# Nanobody mutations at a ribonuclease P protein interface

The target is the ribonuclease P protein component from unclassified Elusimicrobiota.

Target sequence: MKEFAFPRASRLRLKKDFEAVFEAGRKTATSSLVAWHDPGGEKERKLGLMVSKKIGGAVERNRLKRLLREAFRLSKRELKEGTRLIIYPKAGCAVKNLAQARAALEDLRRKARLNNDGK

Starting nanobody, numbered sequentially along the chain: QVQLQESGGGLVQPGSSLRLSCAASGFNFFAFGMAWVRQAPGKGPEWVSSIQQILDETWYATSVKGRFSISRDNPSKTLYLQMNSLRPEDSAVYYCARTLGFDGYIWLDYRGQGTQVTVSS

Here is the predicted structure of the unmutated complex.
């Protein structure tokens, strides 16, 4: 069975985009994540990931990347439109499953004031 | 635009110490990672050390770990490399570079003109 991939339009992949978010964006930290973010200039919400080797081996790092991408995909509409988000999981990040990944992203959105609801 | 200027190199004897500096301008200095890269004559570039923007975590090549120390001062936009117990094999042109990653080498997008370190008896 072929797995549907995380949409390319949702990925922050270009060096210039990483540079722009780091240069002018805001930084927010939670208990498990550090993030840089800006409002972007387009409608698509985008995610970039920076997972350190201090997290673990390649299998563990790739699993964490998949969990965070899936959590982002499932909750993308809750994020302010156009947001570009670069996430760095802290050493000791306890995210092991999708529910925990979604909770970590919710905490980040709340602390960064990135919820797309006007509330 | 992005400008990086290294200084502090010189000719020293084995076992000596040197402190390299890199003055940075034209970008939000603490928002990026920084690295030192060196290149000896006839060899490719070698990553030496990095400091990450996220938690100022530091990383070192095996060949320099325990002898070299990277640091930076964000208010003065200056990167440092303290080099102790220098060996002849440390002789190279040392470049400071801006990075967008950690563990070195993800993107080294700008570097300076370099400063020469020569260690000989």
């Amino acid at each position: 069975m072929k797995e549907f991939a995380f949409p390319r339009a949702s990925r922050l992949r270009l060096k210039k985009d990483f540079e722009a978010v780091f240069e002018a964006g805001r930084k927010t930290a939670t208990s498990s994540l550090v993030a840089w973010h800006d409002p972007g200039g387009e409608k698509e919400r985008k995610l970039g990931l920076m997972v350190s080797k201090k997290i673990g081996g390649a299998v563990e790092r790739n699993r964490l990347k998949r969990l965070l991408r899936e959590a982002f995909r499932l909750s993308k509409r809750e994020l302010k439109e156009g947001t570009r988000l670069i996430i760095y999981p802290k050493a000791g990040c306890a995210v092991k499953n999708l529910a925990q990944a979604r909770a970590a992203l919710e905490d980040l959105r709340r602390k960064a004031r990135l919820n797309n609801d006007g509330k | 635009q992005v400008q990086l200027q290294e200084s502090g190199g010189g000719l020293v004897q084995p076992g000596s110490s040197l402190r390299l500096s890199c003055a940075a301008s034209g970008f939000n200095f603490f928002a990026f990672g920084m690295a030192w890269v060196r290149q000896a004559p006839g060899k490719g570039p070698e990553w030496v050390s990095s400091i990450q923007q996220i938690l100022d975590e530091t990383w070192y090549a095996t060949s320099v770990k325990g002898r070299f120390s990277i640091s930076r001062d964000n208010p003065s936009k200056t990167l440092y490399l303290q080099m102790n117990s220098l060996r002849p094999e440390d002789s190279a042109v040392y470049y400071c570079a801006r990075t967008l990653g950690f563990d070195g080498y993800i993107w080294l997008d700008y570097r300076g003109q370099g400063t020469q370190v020569t260690v000989s008896s």

Every structure and outcome here reflects a computed view of the interface, and none comes from a laboratory measurement.

## Step 1: W59->E

Binder W59, in CDR2, rests against target K54. With glutamate there, predicted affinity is essentially unchanged, and the starting sequence remains the working design. E59 lies against target K53 in a shifted pose. Binder D103 gains a backbone hydrogen bond with target L49 and a salt bridge with R69, but packing on target W36 and M50 is reduced, so gains and losses may cancel.

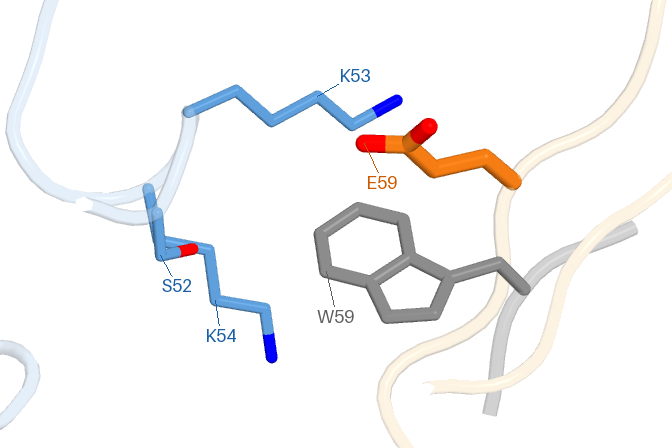
W59->E near target S52, K53 and K54, with the old side chain gray, the new one orange and target residues blue. The close-ups each come from a single predicted structure, whose polar contacts are dashed; only those that persist from model to model count as bonds in the text.

## Step 2: E57->W + F102->W + W107->Q

Binder E57 hydrogen-bonds to target Y88. In CDR3, F102 contacts target M50, V51 and Y88, while W107 covers target K15 and F18. The combination is predicted to impair binding and is dropped. No reliable pose emerges. Added bulk or the loss of the ring at 107 could be responsible, but the effects cannot be separated.

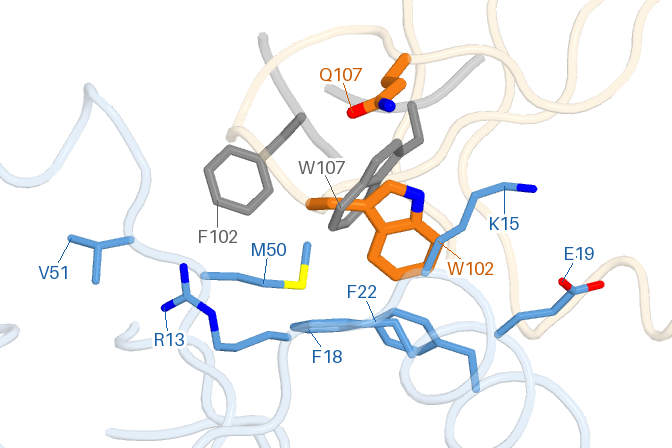
F102->W and W107->Q overlaid on the earlier pose, near target K15, F18, M50 and V51.

## Step 3: I54->V

Binder I54, in CDR2, sits on the target strand residues V34, W36 and Y88. Predicted affinity holds about level with valine, and the working design keeps isoleucine. V54 reaches the same hydrophobic patch, suggesting that the extra methyl group is dispensable. The pose shifts, and binder D103 trades packing on target K53 for a salt bridge with K65.

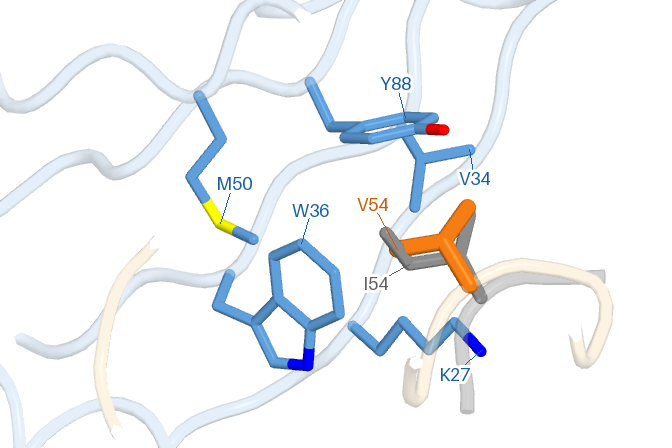
I54->V beside target V34, W36 and Y88.

## Step 4: I54->K

Lysine now replaces the same binder isoleucine over target V34, W36 and Y88. Predicted affinity falls, so I54 stays. The variant cannot be placed with confidence, although the cost of burying a charge against nonpolar and aromatic side chains is a plausible cause.

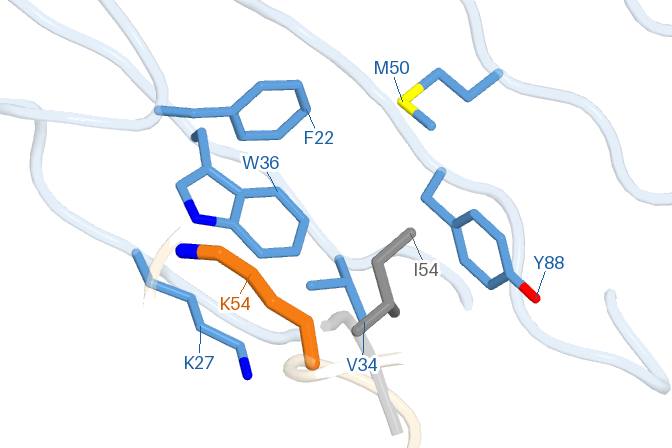
I54->K overlaid on the earlier pose, near target V34, W36 and Y88.

## Step 5: G101->R

Binder G101, in CDR3, only grazes target M50. The result is a predicted loss, and the mutation is not adopted. The binding geometry is uncertain. With its present neighbors, the loop may be unable to accommodate a long side chain.

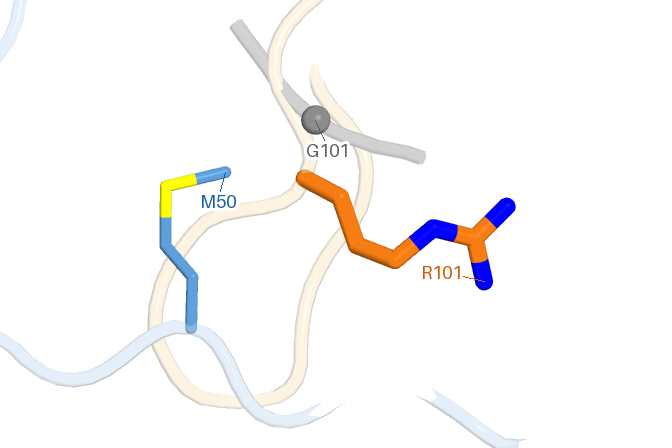
G101->R overlaid on the earlier pose, beside target M50.

## Step 6: E57->Y + L100->W + G101->D

Binder E57 bonds to target Y88, L100 lies along the target helix at K15, E19 and F22, and G101 brushes target M50. Predicted affinity decreases, leaving the working design as it is. No dependable pose is available to explain this. Tryptophan might crowd the helix, or aspartate might restrict the loop, but no mutation is isolated.

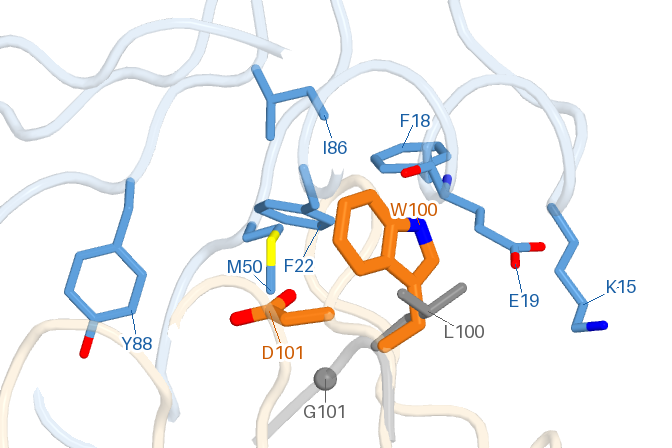
L100->W and G101->D overlaid on the earlier pose, near target K15, E19, F22 and M50.

## Step 7: L55->E + F102->I + G104->D

Binder L55 in CDR2 and G104 in CDR3 have no stable target contact, while F102 meets target M50, V51 and Y88. Together the mutations are predicted to improve binding, and all three enter the working design.

In a shifted pose, E55 packs against and hydrogen-bonds to target Y88, and I102 settles among target F18, F22, G48, L49 and M50. D104 finds no steady partner. Binder E57 gains a hydrogen bond to target S52 and binder D103 a salt bridge with target K65, while binder L100 leaves target F22. The branched isoleucine may fit better between helix and strand, and added negative charge may suit this basic target, but the credit belongs to the set.

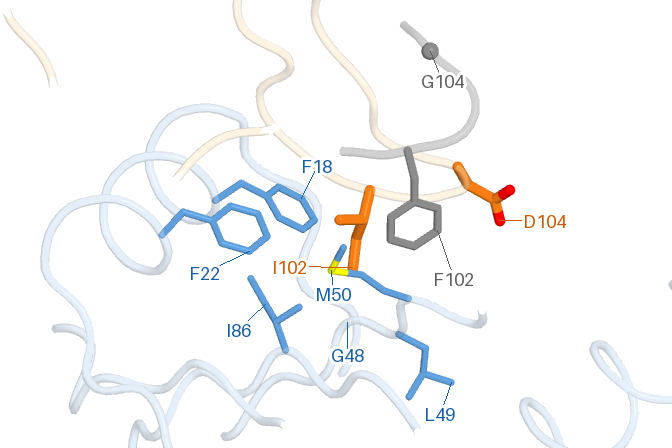
F102->I and G104->D near target F18, F22, G48 and M50, with the old binder overlaid on the new pose.

## Step 8: I54->V

In the updated working design, binder I54 still contacts target V34, W36 and Y88. Valine again makes little difference to predicted affinity and is not carried forward. It preserves those contacts, so the patch appears to accept either branched hydrophobic residue.

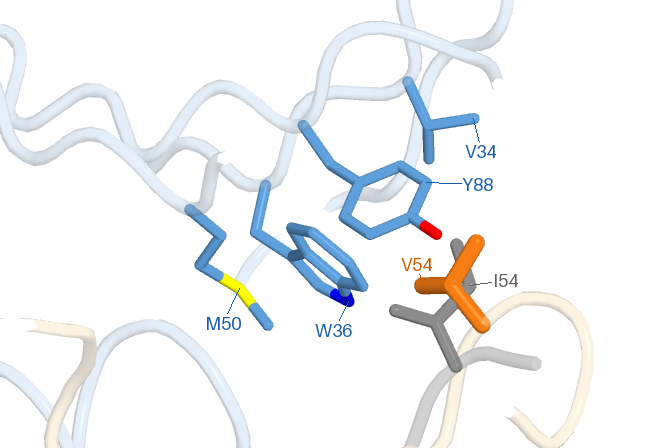
I54->V beside target V34, W36, M50 and Y88.

## Step 9: G101->R

Binder G101 now lightly touches target F18 and F22. Predicted affinity rises sharply, and R101 joins the working design.

The arginine itself only skims target M50, so its direct contacts do not explain the gain. The pose shifts, however: binder L100 regains target F22, and binder D103 hydrogen-bonds to the backbone of target L49 while giving up its salt bridge with K65. Arginine may favor a loop shape that allows this backbone pairing. The same mutation gives a predicted loss in step 5, so its benefit evidently depends on one or more of the step 7 mutations.

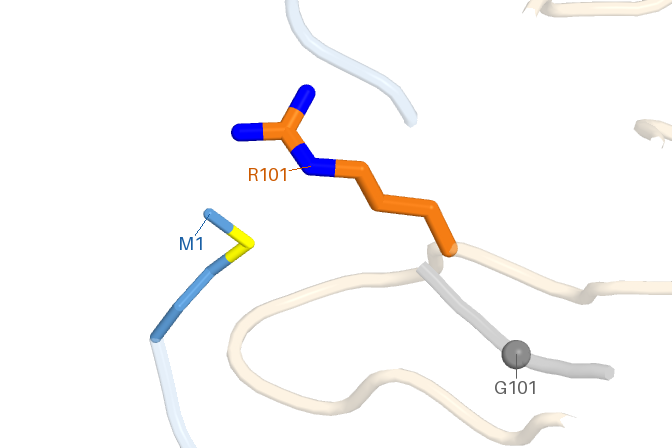
G101->R and target M1, with the old binder overlaid on the new pose.

## Step 10: T58->E + W107->E + L108->R

The backbone of binder T58 hydrogen-bonds to target K53, W107 leans on target K15, and L108 has marginal contact with target E3. A large predicted loss follows, and the set is discarded. E107 forms a salt bridge with target K15, but neither E58 nor R108 holds a target contact. The pose moves, separating binder I54 from target V34. The new charge pair apparently cannot offset the combined disruption.

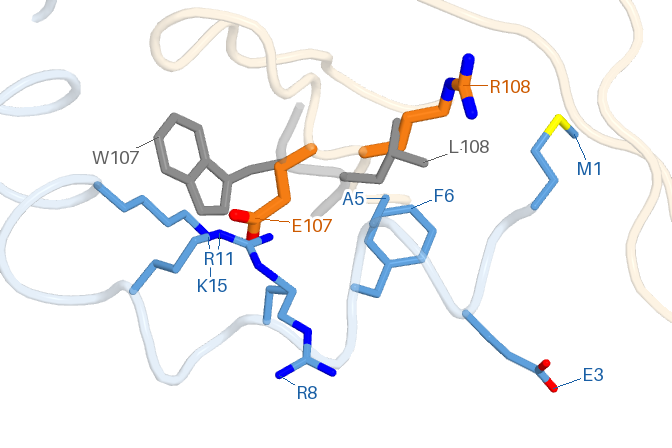
W107->E and L108->R near target E3, R11 and K15.

## Step 11: L100->I + I102->F + D109->G

Binder L100 contacts target K15, E19 and F22, and I102 nestles among target F18, F22, G48, M50 and I86. Binder D109 pairs with target K15, close to the like-charged E19. Predicted affinity decreases, and none of the mutations is kept.

I100 remains on the helix, but F102 reaches only target F18 and G109 loses the salt bridge. Binder D103 also loses a hydrogen bond to target L49. A poorer fit of the ring at 102 would agree with step 7, though neither step tests it alone.

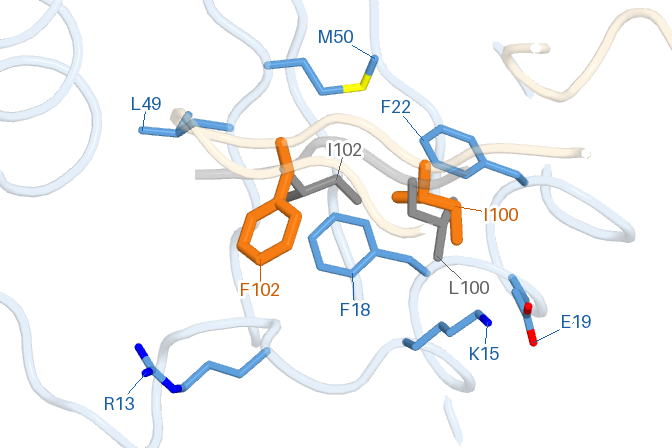
I102->F and L100->I near target F18, E19, F22 and M50.

## Step 12: A31->N

Binder A31, in CDR1, makes only glancing contact with target F22. Asparagine brings a predicted gain and becomes part of the working design. N31 packs against target F22 and hydrogen-bonds to its backbone, while binder N28 adds packing on target E23. The longer, polar side chain probably helps by reaching a backbone group that alanine's methyl cannot bond to.

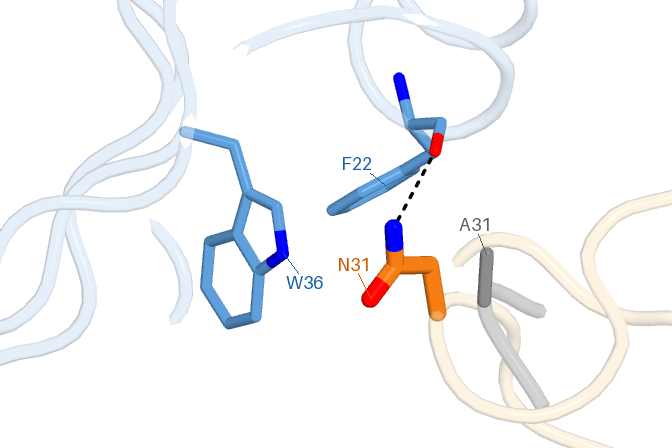
A31->N beside target F22 and W36.

## Step 13: R101->I

Binder R101 has just a faint contact with target M50. Isoleucine is predicted to impair binding, so arginine stays. I101 touches M50 just as lightly, and the contacts leave the difference unexplained. An effect on loop conformation is possible, since isoleucine branches close to the backbone.

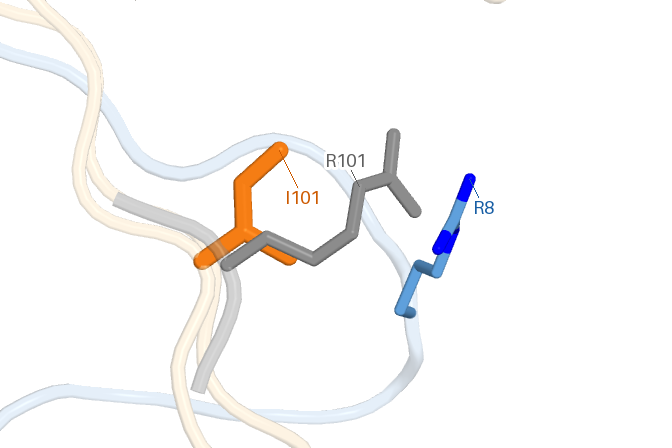
R101->I shown with target R8.

## Step 14: Y105->N

Binder Y105, in CDR3, lies across target F6, R11 and L14. Predicted affinity scarcely moves, and the working design retains tyrosine. N105 keeps only a slight touch on target R11, which suggests that the ring's packing contributes little overall.

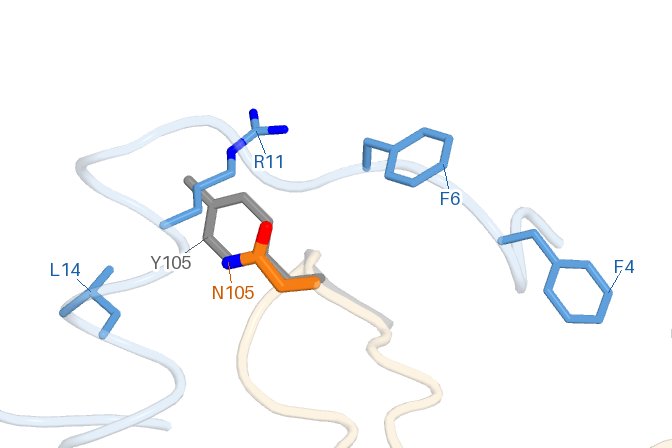
Y105->N near target F6, R11 and L14.

## Step 15: F32->W + Q53->L + W59->Q

Binder F32, in CDR1, covers target E19, F22 and E23. Binder Q53 grazes target F22, W36 and M50, and W59 rests on target K53. Predicted affinity falls steeply, and the mutations are set aside.

W32 contacts target E19 and hydrogen-bonds to E23 but leaves F22. L53 packs against target W36 and M50, while Q59 hardly reaches target K53. As the pose shifts, binder N28 loses part of its hold on target E23. The larger ring may displace CDR1 from the helix, although the other mutations could contribute.

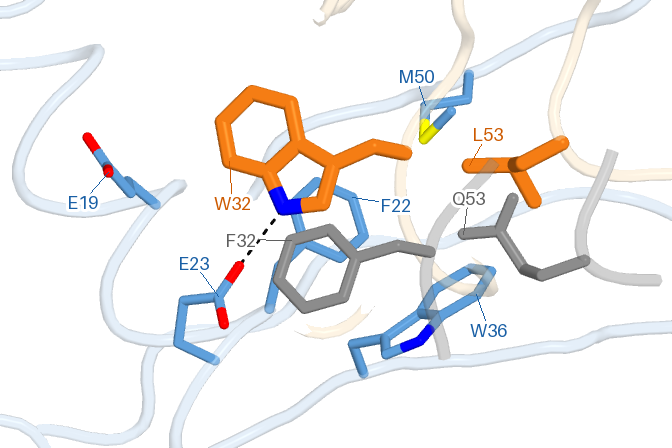
F32->W and Q53->L near target E19, F22, E23, W36 and M50.

## Step 16: W107->H

Binder W107 spans target K15 and F18. Histidine produces a predicted loss, so tryptophan is retained. H107 packs against and hydrogen-bonds to target K15 but misses F18, and binder Y105 loses its packing on target R11. Broad aromatic coverage seems more useful here than a polar link to the lysine, consistent with step 10.

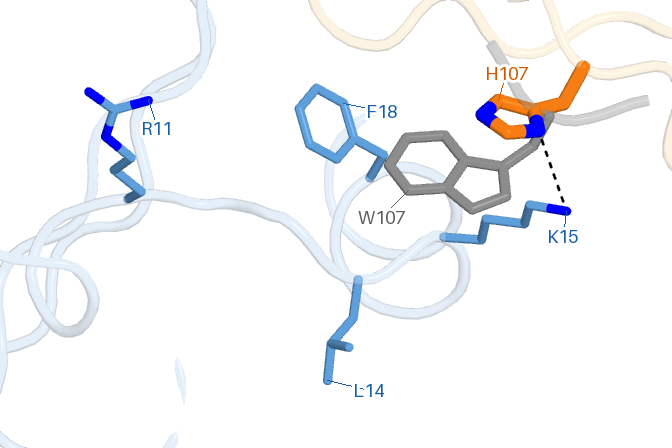
W107->H near target R11, L14, K15 and F18.

## Step 17: D109->T

Binder D109 sits near target E19, another negative charge. With threonine, predicted affinity stays about the same, and the working design is unchanged. T109 packs against target E19, and binder R98 gains a salt bridge with target E23, but binder N28 loses packing and a backbone hydrogen bond there. These losses may offset any relief from repulsion.

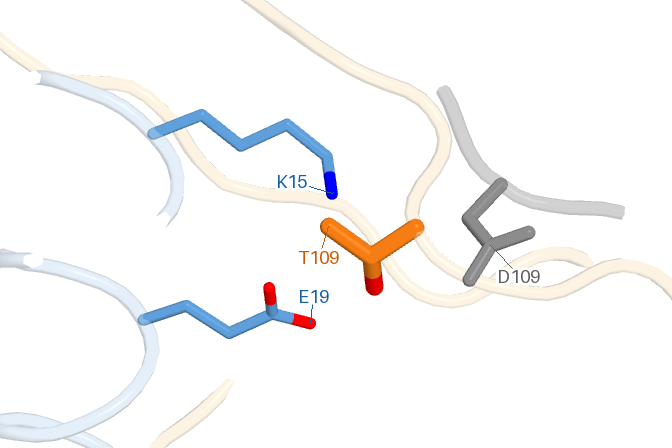
D109->T beside target K15 and E19.

## The design with A31->N + L55->E + G101->R + F102->I + G104->D

The best design overall is the one reached in step 12. Its predicted affinity is far above that of the starting nanobody, and its interface is modelled with confidence.

Final sequence: QVQLQESGGGLVQPGSSLRLSCAASGFNFFNFGMAWVRQAPGKGPEWVSSIQQIEDETWYATSVKGRFSISRDNPSKTLYLQMNSLRPEDSAVYYCARTLRIDDYIWLDYRGQGTQVTVSS

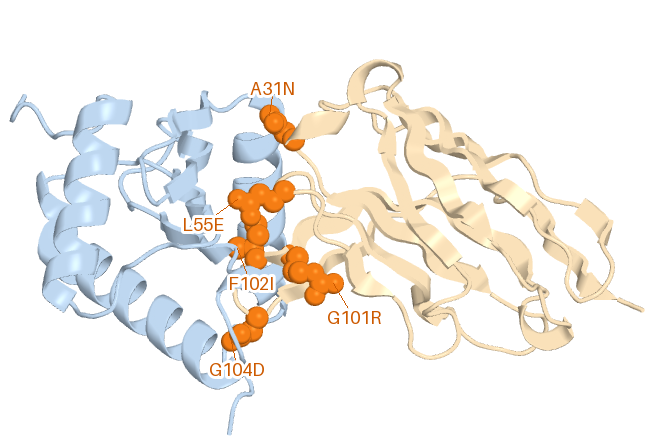
The final complex, with the target pale blue, the binder pale orange and side chains that differ from the start as orange spheres.

## What this target wants from a binder

The predictions favor close coverage of the target helix from K15 to E23. Binder F32, L100 and W107 supply nonpolar surface, N28 and N31 supply amides that bond to the target backbone, and R98 pairs with target E19. Between this helix and the neighboring strands, designs with isoleucine at binder 102 are preferred, though that mutation is never tested alone. In that setting, arginine at 101 is favored over glycine or isoleucine despite little direct contact.

On the target strands, V34, W36 and Y88 suit isoleucine or valine at binder 54, with a hydrogen-bonding glutamate alongside at 55. Binder E57 and T58 hold the target loop at S52 and K53. Acidic binder residues D103 and D104 meet target R69 and K65, respectively, and D103 also pairs with the backbone of target L49. Binder positions 59, 105 and 109 tolerate the single mutations tried.

The predictions argue against lysine at binder 54 and against smaller polar residues at 107, even when these bond to target K15. Larger aromatic residues at 32, 100 and 102 also accompany predicted losses, although that evidence comes only from combined mutations.